# Nanobody mutations against a YlxR domain-containing protein

A single histidine, the only one in the target, sits on a strand within the binding site, which also takes in a helix and several loops. The target is a YlxR domain-containing protein from Eubacteriales, and the binder is a nanobody (VHH). All structures and binding effects described here are computational predictions, not measurements.

Target sequence: MRSCIGCGAKKPKKELIRIVREPDGSIHPDASGRSNGRGAYLCRDIACLQRCRKTNGLNRAFREQVTSSVYAALEKEFTELNDGPCESD

Starting nanobody: QVQLVESGGGSVQAGGSLRLSCAASGVTGKIYKMGWFRQAPGKQREFVAAIYSASGTTYYADSVKGRFTITRDNAKNTMYLQMDSLKPEDTAVYYCNADIVKRPFETREYWGQGTQVTVSS

Modelled complex:
């Protein structure tokens, strides 16, 4: 169980998406869970990312300034993951 | 079928450069992330670099930072790895890797067959 940094809801990790900060400073979604950086969790709902952006949630979680361009990149990656197709042969 | 085909491998002297390519075909979903791994004889496969398709965000293993650059051409579903200042320790089979979205927030991992890079001193 992890808490969403956007809305505060506690959910199993499978219902959340991890946002990771790598040692090189990059910040990105970690859909595979293979990244070793510091992580924060969001619901799989863009509204939670937007709420997180408005409240500087990643800034607090990573203890650094997270720029508007980083949040915009995360929104693009979030949308990419959400637009997944139905599985096919 | 999803296929990842590596190219650009070969032999080079230490200090030299190579550029690897990975072309993806047969993709029915969206490629979420592409990357490179490498495996030297007798060692475990290790992460080298990755790039996210939508944002263009990149990250690198510490051992290659500042020397390797990953880029992507979305129009061609092709990823590149520019390898500069090559060292004998970079000798390995380099594998292309992709995470493709199969359902919302679920990805599947695919691998290429590998391309040999040899760096001689």

Numbering runs sequentially along each chain and follows no antibody scheme. All mutations are in the binder, and each mutant is built on and compared with the baseline, the best design up to that point.

Mutant 1. Against the starting design, Val27→Arg/Tyr52→Leu is predicted to give a better binder. In CDR2, Leu52 keeps the tyrosine's packing on target His28 and Glu77 but loses its hydrogen bonds to His28 and the Pro29 backbone, suggesting that these are dispensable. Position 27, in CDR1, has no stable contact before or after. The pair becomes the baseline, with their separate shares unknown.

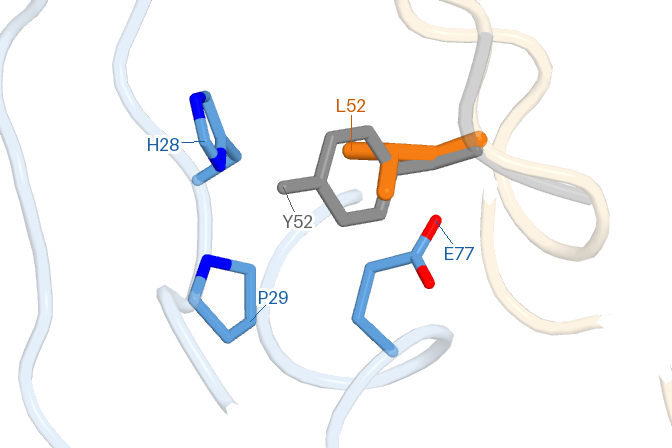
Tyr52→Leu beside target His28, Pro29 and Glu77, with the old side chain gray, the new one orange and target residues blue. Dashes in these pictures mark polar contacts in a single prediction; only those that persist from model to model count as bonds in the text.

Mutant 2. Carrying Tyr32→Leu/Asp99→Val, the binder is predicted to be severely impaired in binding. No reliable pose emerges. In the baseline, CDR1 Tyr32 hydrogen-bonds to the target's Pro29 backbone and rests on Glu77 and Leu81, while CDR3 Asp99 forms a salt bridge with target Arg34. Neither aliphatic replacement can supply those polar interactions, so either may be responsible. The baseline stays.

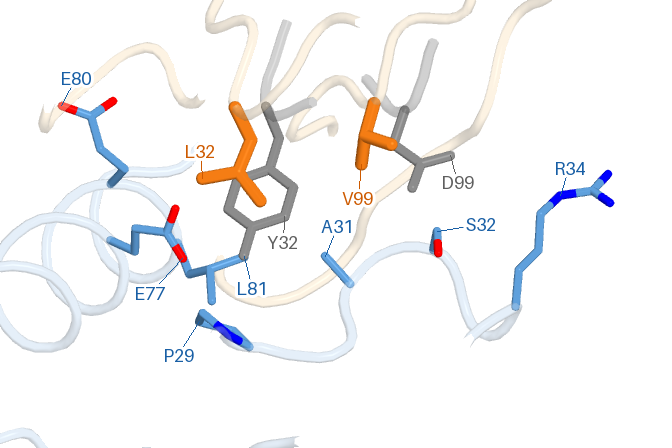
Tyr32→Leu/Asp99→Val among target Pro29, Arg34, Glu77 and Leu81.

Mutant 3. Once Pro104→Leu is introduced in CDR3, the binder is expected to bind more weakly. Leucine keeps the contact with target Asn82 and adds Gly84, so the contacts do not explain the loss. Proline's ring may help hold the loop in shape, and it is retained.

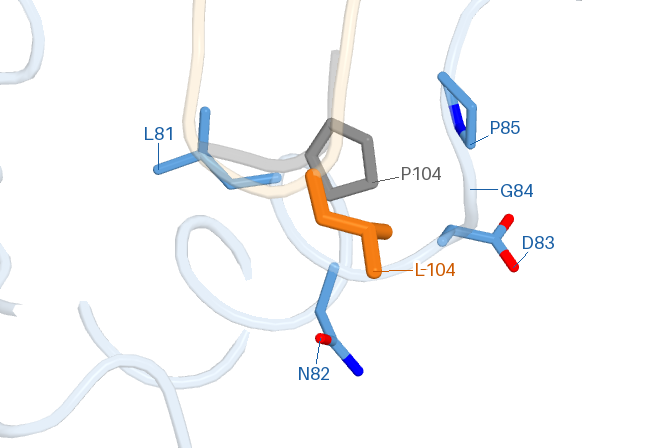
Pro104→Leu near target Asn82 and Gly84.

Mutant 4. Leu52→Asn/Pro104→Asn, compared with the baseline, is predicted to reduce affinity sharply. The complex cannot be modelled with confidence. A small polar amide may be a poor substitute for leucine against target His28 and Glu77, and the proline beside target Asn82 is again removed. Both mutations are dropped.

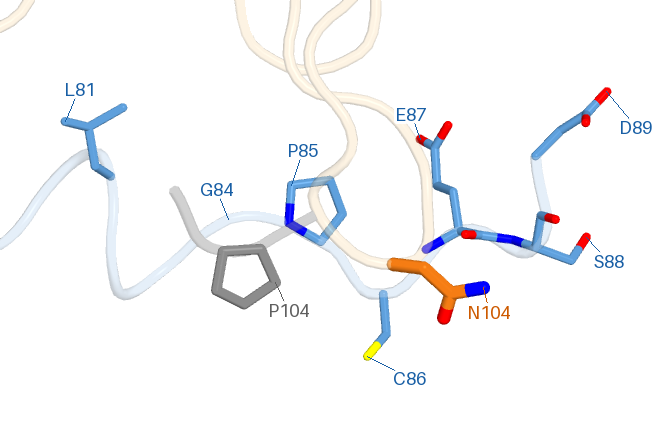
Pro104→Asn, overlaid on the earlier design's pose, near target Leu81, Gly84 and Pro85.

Mutant 5. Against the baseline, Lys30→Ile/Pro104→Asp is predicted to leave a far poorer binder. Again no dependable pose is found. CDR1 Lys30 lies against target Glu80 and hydrogen-bonds to the backbones of Glu80 and Asp83, which isoleucine's side chain cannot do. Asp104 also brings negative charge toward an acidic region. Either could matter, and neither is kept.

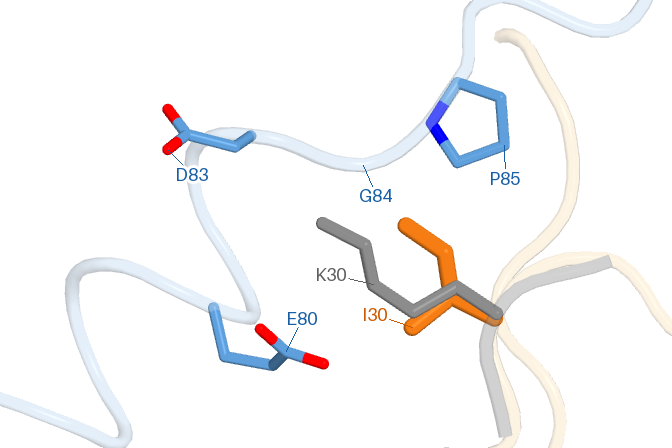
Lys30→Ile, overlaid on the earlier design's pose, near target Glu80 and Asp83.

Mutant 6. With Tyr59→Trp/Glu109→Asp, the binder is improved in predicted binding. In CDR2, Trp59 keeps the packing on target Glu22 and His28 and adds a hydrogen bond to Glu22, as suits a broad ring with an NH donor. In CDR3, the shorter Asp109 only grazes target Arg34, where glutamate makes a salt bridge. Tryptophan looks the likelier source of the gain, though it is not isolated. Both enter the baseline.

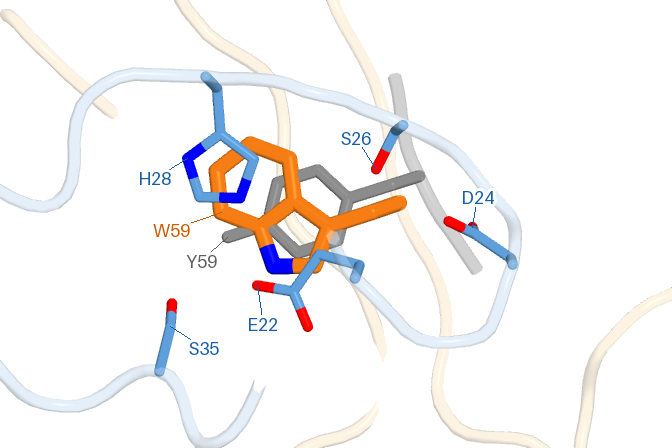
Tyr59→Trp beside target Glu22 and His28.

Mutant 7. Once Tyr32→His is introduced, the binder is modelled as a tighter one. Histidine stays against target Leu81 and exchanges the bond to the Pro29 backbone for hydrogen bonds to Glu77 and Glu80. A compact polar ring seems to suit this acidic helix face. Binder Glu106 also gains a salt bridge with target Arg44. His32 is carried forward.

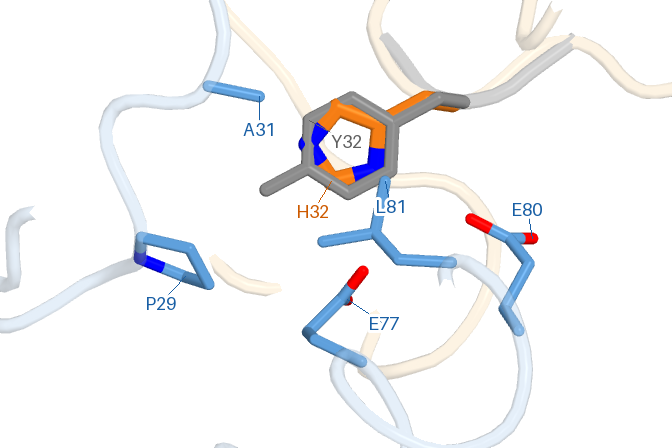
Tyr32→His among target Pro29, Glu77, Glu80 and Leu81.

Mutant 8. Val101→Lys, in CDR3, is predicted to enhance affinity over the baseline. Valine touches only target Gly84. Lysine lies along Leu81, Gly84 and Cys86, hydrogen-bonds to the backbones of Glu80, Leu81 and Gly84, and pairs its own backbone with that of Glu87. Its amine probably caps the helix end, where exposed carbonyls favor positive charge. Lys101 joins the baseline, although binder His32 loses its bond to target Glu77.

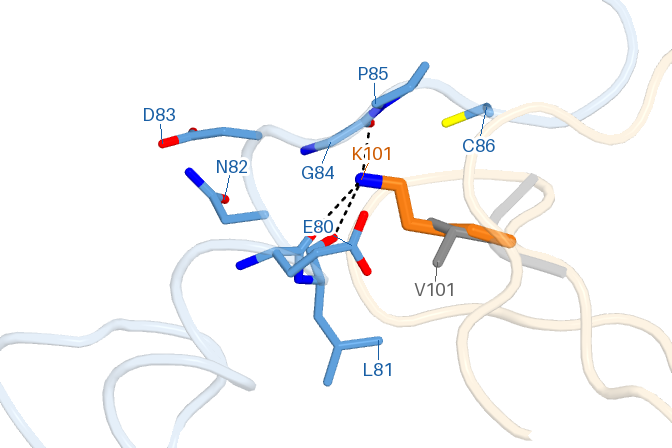
Val101→Lys beside target Glu80, Leu81, Gly84 and Cys86.

Mutant 9. Against the baseline, Ala54→Leu is predicted to leave a poorer binder. This CDR2 residue still meets target Glu77 and Glu80 and now reaches Lys76, but binder Ser55 loses contact with target Ala73. The extra hydrophobic bulk may fit badly on a charged helix surface. Alanine stays.

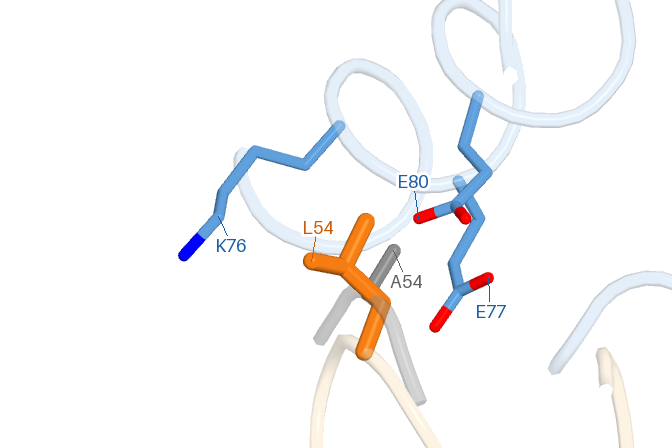
Ala54→Leu against target Lys76, Glu77 and Glu80.

Mutant 10. Carrying Ser53→Gln/Phe105→Lys, the binder is expected to be heavily impaired in binding. It has no trustworthy pose. CDR2 Ser53 only brushes target Glu77, whereas CDR3 Phe105 nestles among target Ile17, Arg44, Phe78, Leu81 and Asn82. Putting a charge into that partly hydrophobic pocket, next to an arginine, is the more plausible cause, though glutamine may contribute. Both are discarded.

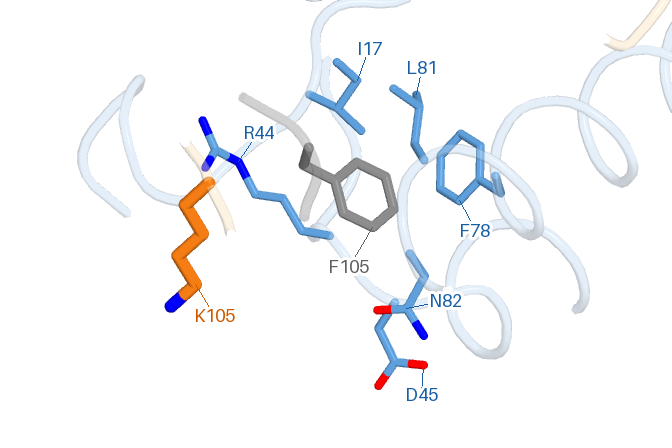
Phe105→Lys, overlaid on the earlier design's pose, among target Ile17, Arg44, Phe78, Leu81 and Asn82.

Mutant 11. Once Leu52→Tyr/Asp99→Ile is introduced, predicted binding becomes much weaker. Tyr52 regains its hydrogen bond to target His28, but Ile99 has no lasting contact in place of the Arg34 salt bridge. Binder Trp59 also loses its bond to target Glu22, and framework Lys65 leaves target Asp24. The missing salt bridge is a likely contributor. The baseline stands.

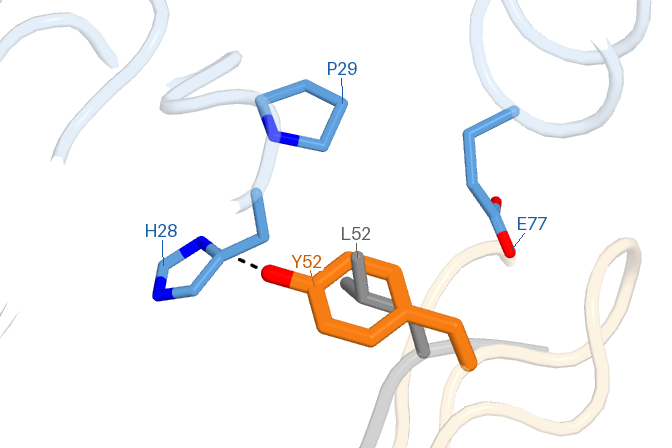
Leu52→Tyr beside target His28, Pro29 and Glu77.

Mutant 12. Arg27→Val, compared with the baseline, is predicted to raise affinity. Restoring valine gives up a contact with target Ser88, while binder Lys102 gains a salt bridge with target Asp89. The benefit may be indirect, through the placement of the target's tail, and it suggests that Leu52 drove the gain in mutant 1. Val27 is adopted.

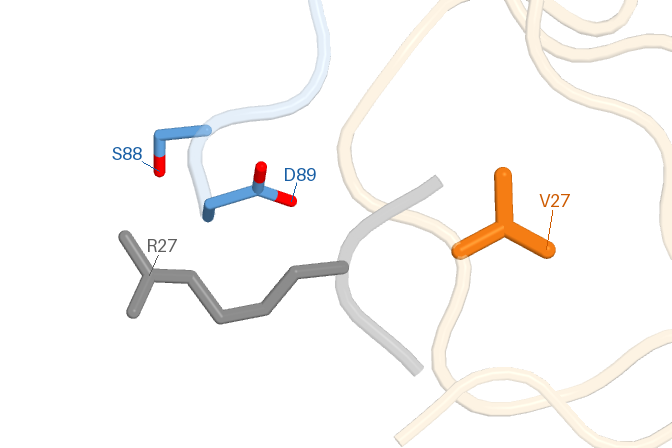
Arg27→Val near target Ser88 and Asp89.

Mutant 13. Against the baseline, Thr57→His/Asp99→Tyr is predicted to give a much poorer binder. In CDR2, threonine skims target Ile27, His28 and Ala73, whereas histidine rests on Ser26. Tyr99 meets target Ser32 in place of the Arg34 salt bridge. New CDR1 bonds to target Glu87 come with lost contacts at His28 and Asp24. Removing Asp99 is again suspect, and neither mutation is kept.

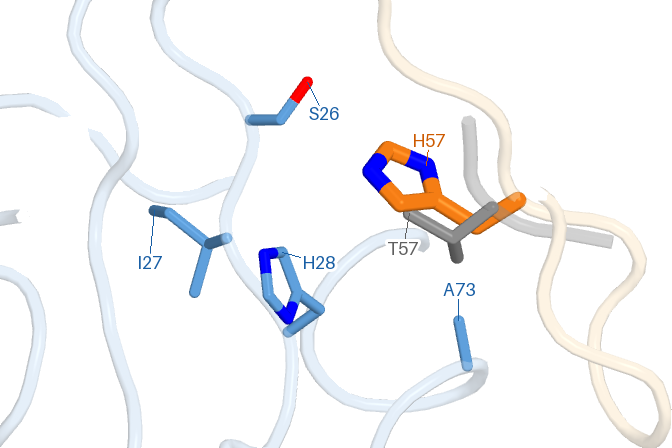
Thr57→His near target Ser26, Ile27, His28 and Ala73.

Mutant 14. With Ser55→Lys in CDR2, the binder is impaired in predicted binding. The backbone bond to target Glu77 survives, but the serine hydroxyl's bond to it is lost. Lysine lies against target Ala73 and Lys76, where like charges may repel. Serine stays.

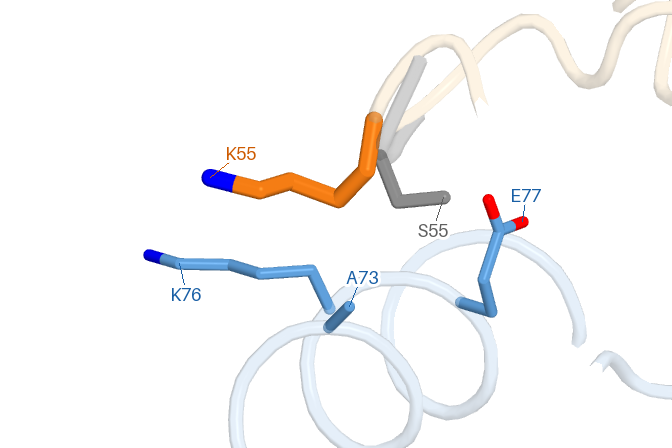
Ser55→Lys beside target Ala73, Lys76 and Glu77.

Mutant 15. Once Trp59→Lys is introduced, the binder is expected to be weaker. Lysine forms a salt bridge with target Glu22 but gives up the ring's packing on Glu22 and His28, and binder Tyr60 and Lys65 both lose target Asp24. Aromatic surface appears to be worth more here than a charge pair, and Trp59 remains.

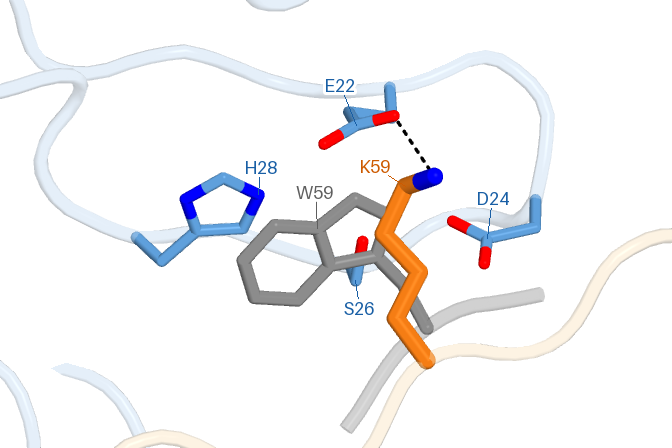
Trp59→Lys near target Glu22, Asp24 and His28.

Mutant 16. Thr28→His, in CDR1, is predicted to leave affinity about the same as the baseline's. Threonine only skirts the target's tail, from Pro85 to Ser88. In the mutant, the backbones of binder residues 28 and 29 bond to target Glu87, while binder Tyr110 loses its hold on it. The exchange seems to balance out, and threonine is kept.

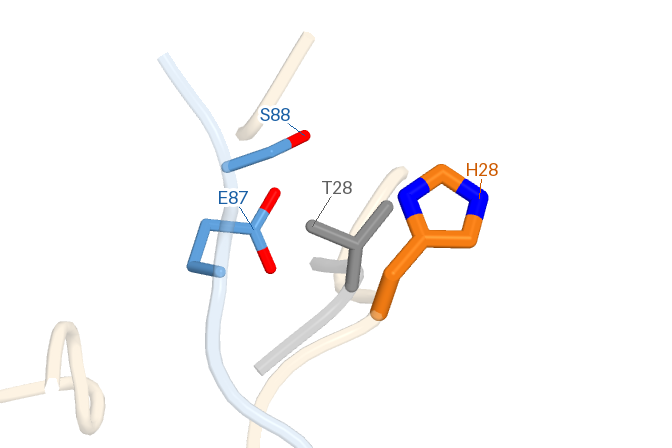
Thr28→His near target Glu87 and Ser88.

Mutant 17. Against the baseline, Gly29→Ser/Ala54→Ser is predicted to leave a poorer binder. CDR1 Ser29 settles on target Cys86 and Glu87, which glycine hardly reaches, but Ser54 keeps only Glu80 and loses Glu77. Binder Leu52, Lys102 and Tyr110 lose contacts with target His28, Asp89 and Glu87, respectively. Either serine may shift the fit, and neither is adopted.

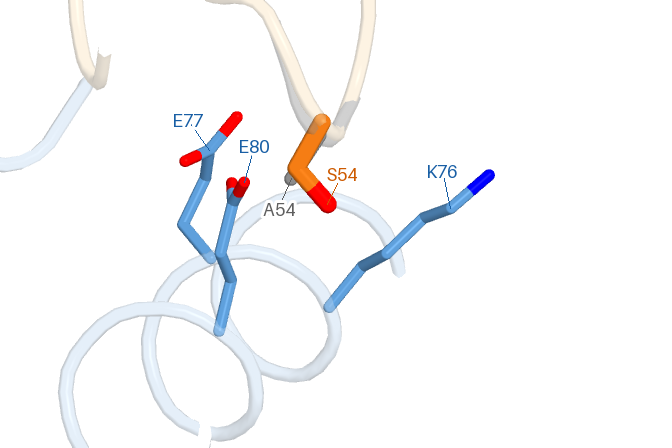
Ala54→Ser beside target Lys76, Glu77 and Glu80.

## Best design

Mutant 12 is the best overall, with a confidently modelled interface and far better predicted binding than the start. It carries Tyr32→His/Tyr52→Leu/Tyr59→Trp/Val101→Lys/Glu109→Asp. In this complex, binder Asp109 does form a salt bridge with target Arg34, and His32 retains only its packing on target Leu81.

Final nanobody: QVQLVESGGGSVQAGGSLRLSCAASGVTGKIHKMGWFRQAPGKQREFVAAILSASGTTWYADSVKGRFTITRDNAKNTMYLQMDSLKPEDTAVYYCNADIKKRPFETRDYWGQGTQVTVSS

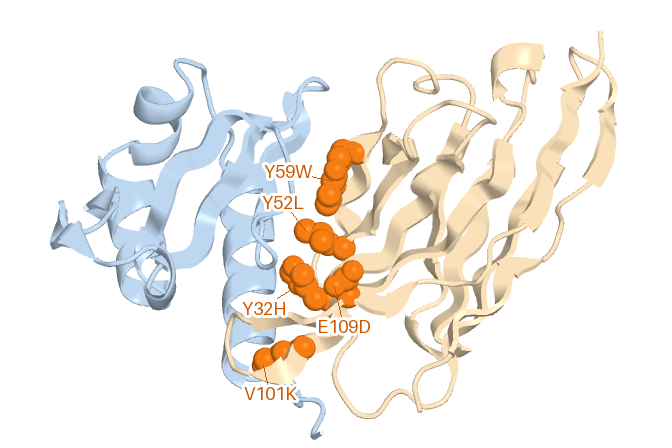
The whole final complex, with the target pale blue, the binder pale orange and side chains that differ from the start as orange spheres.

## What the predictions favor

In CDR3, the predictions favor Phe105 in the pocket around target Ile17, Phe78 and Leu81, with proline before it at 104. They also favor a long, positive side chain at 101 to meet the target's helix end, and an acid at 99 facing target Arg34. The evidence for Phe105 and Asp99 comes only from paired mutations.

In CDR2, Leu52 and the broad ring of Trp59 pack on target His28, while small residues, Ala54 and Ser55, suit the helix around target Glu77. CDR1 does best with histidine at 32, valine at 27 and probably lysine at 30.

The changes to avoid are replacing Pro104, removing the charge at 99, putting a charge at 105 and adding bulk at 54. Although the site is acidic, lysine helps predicted binding only in the right place: it gains at 101 but costs at 55 and 59, where it displaces a hydroxyl bond or aromatic packing.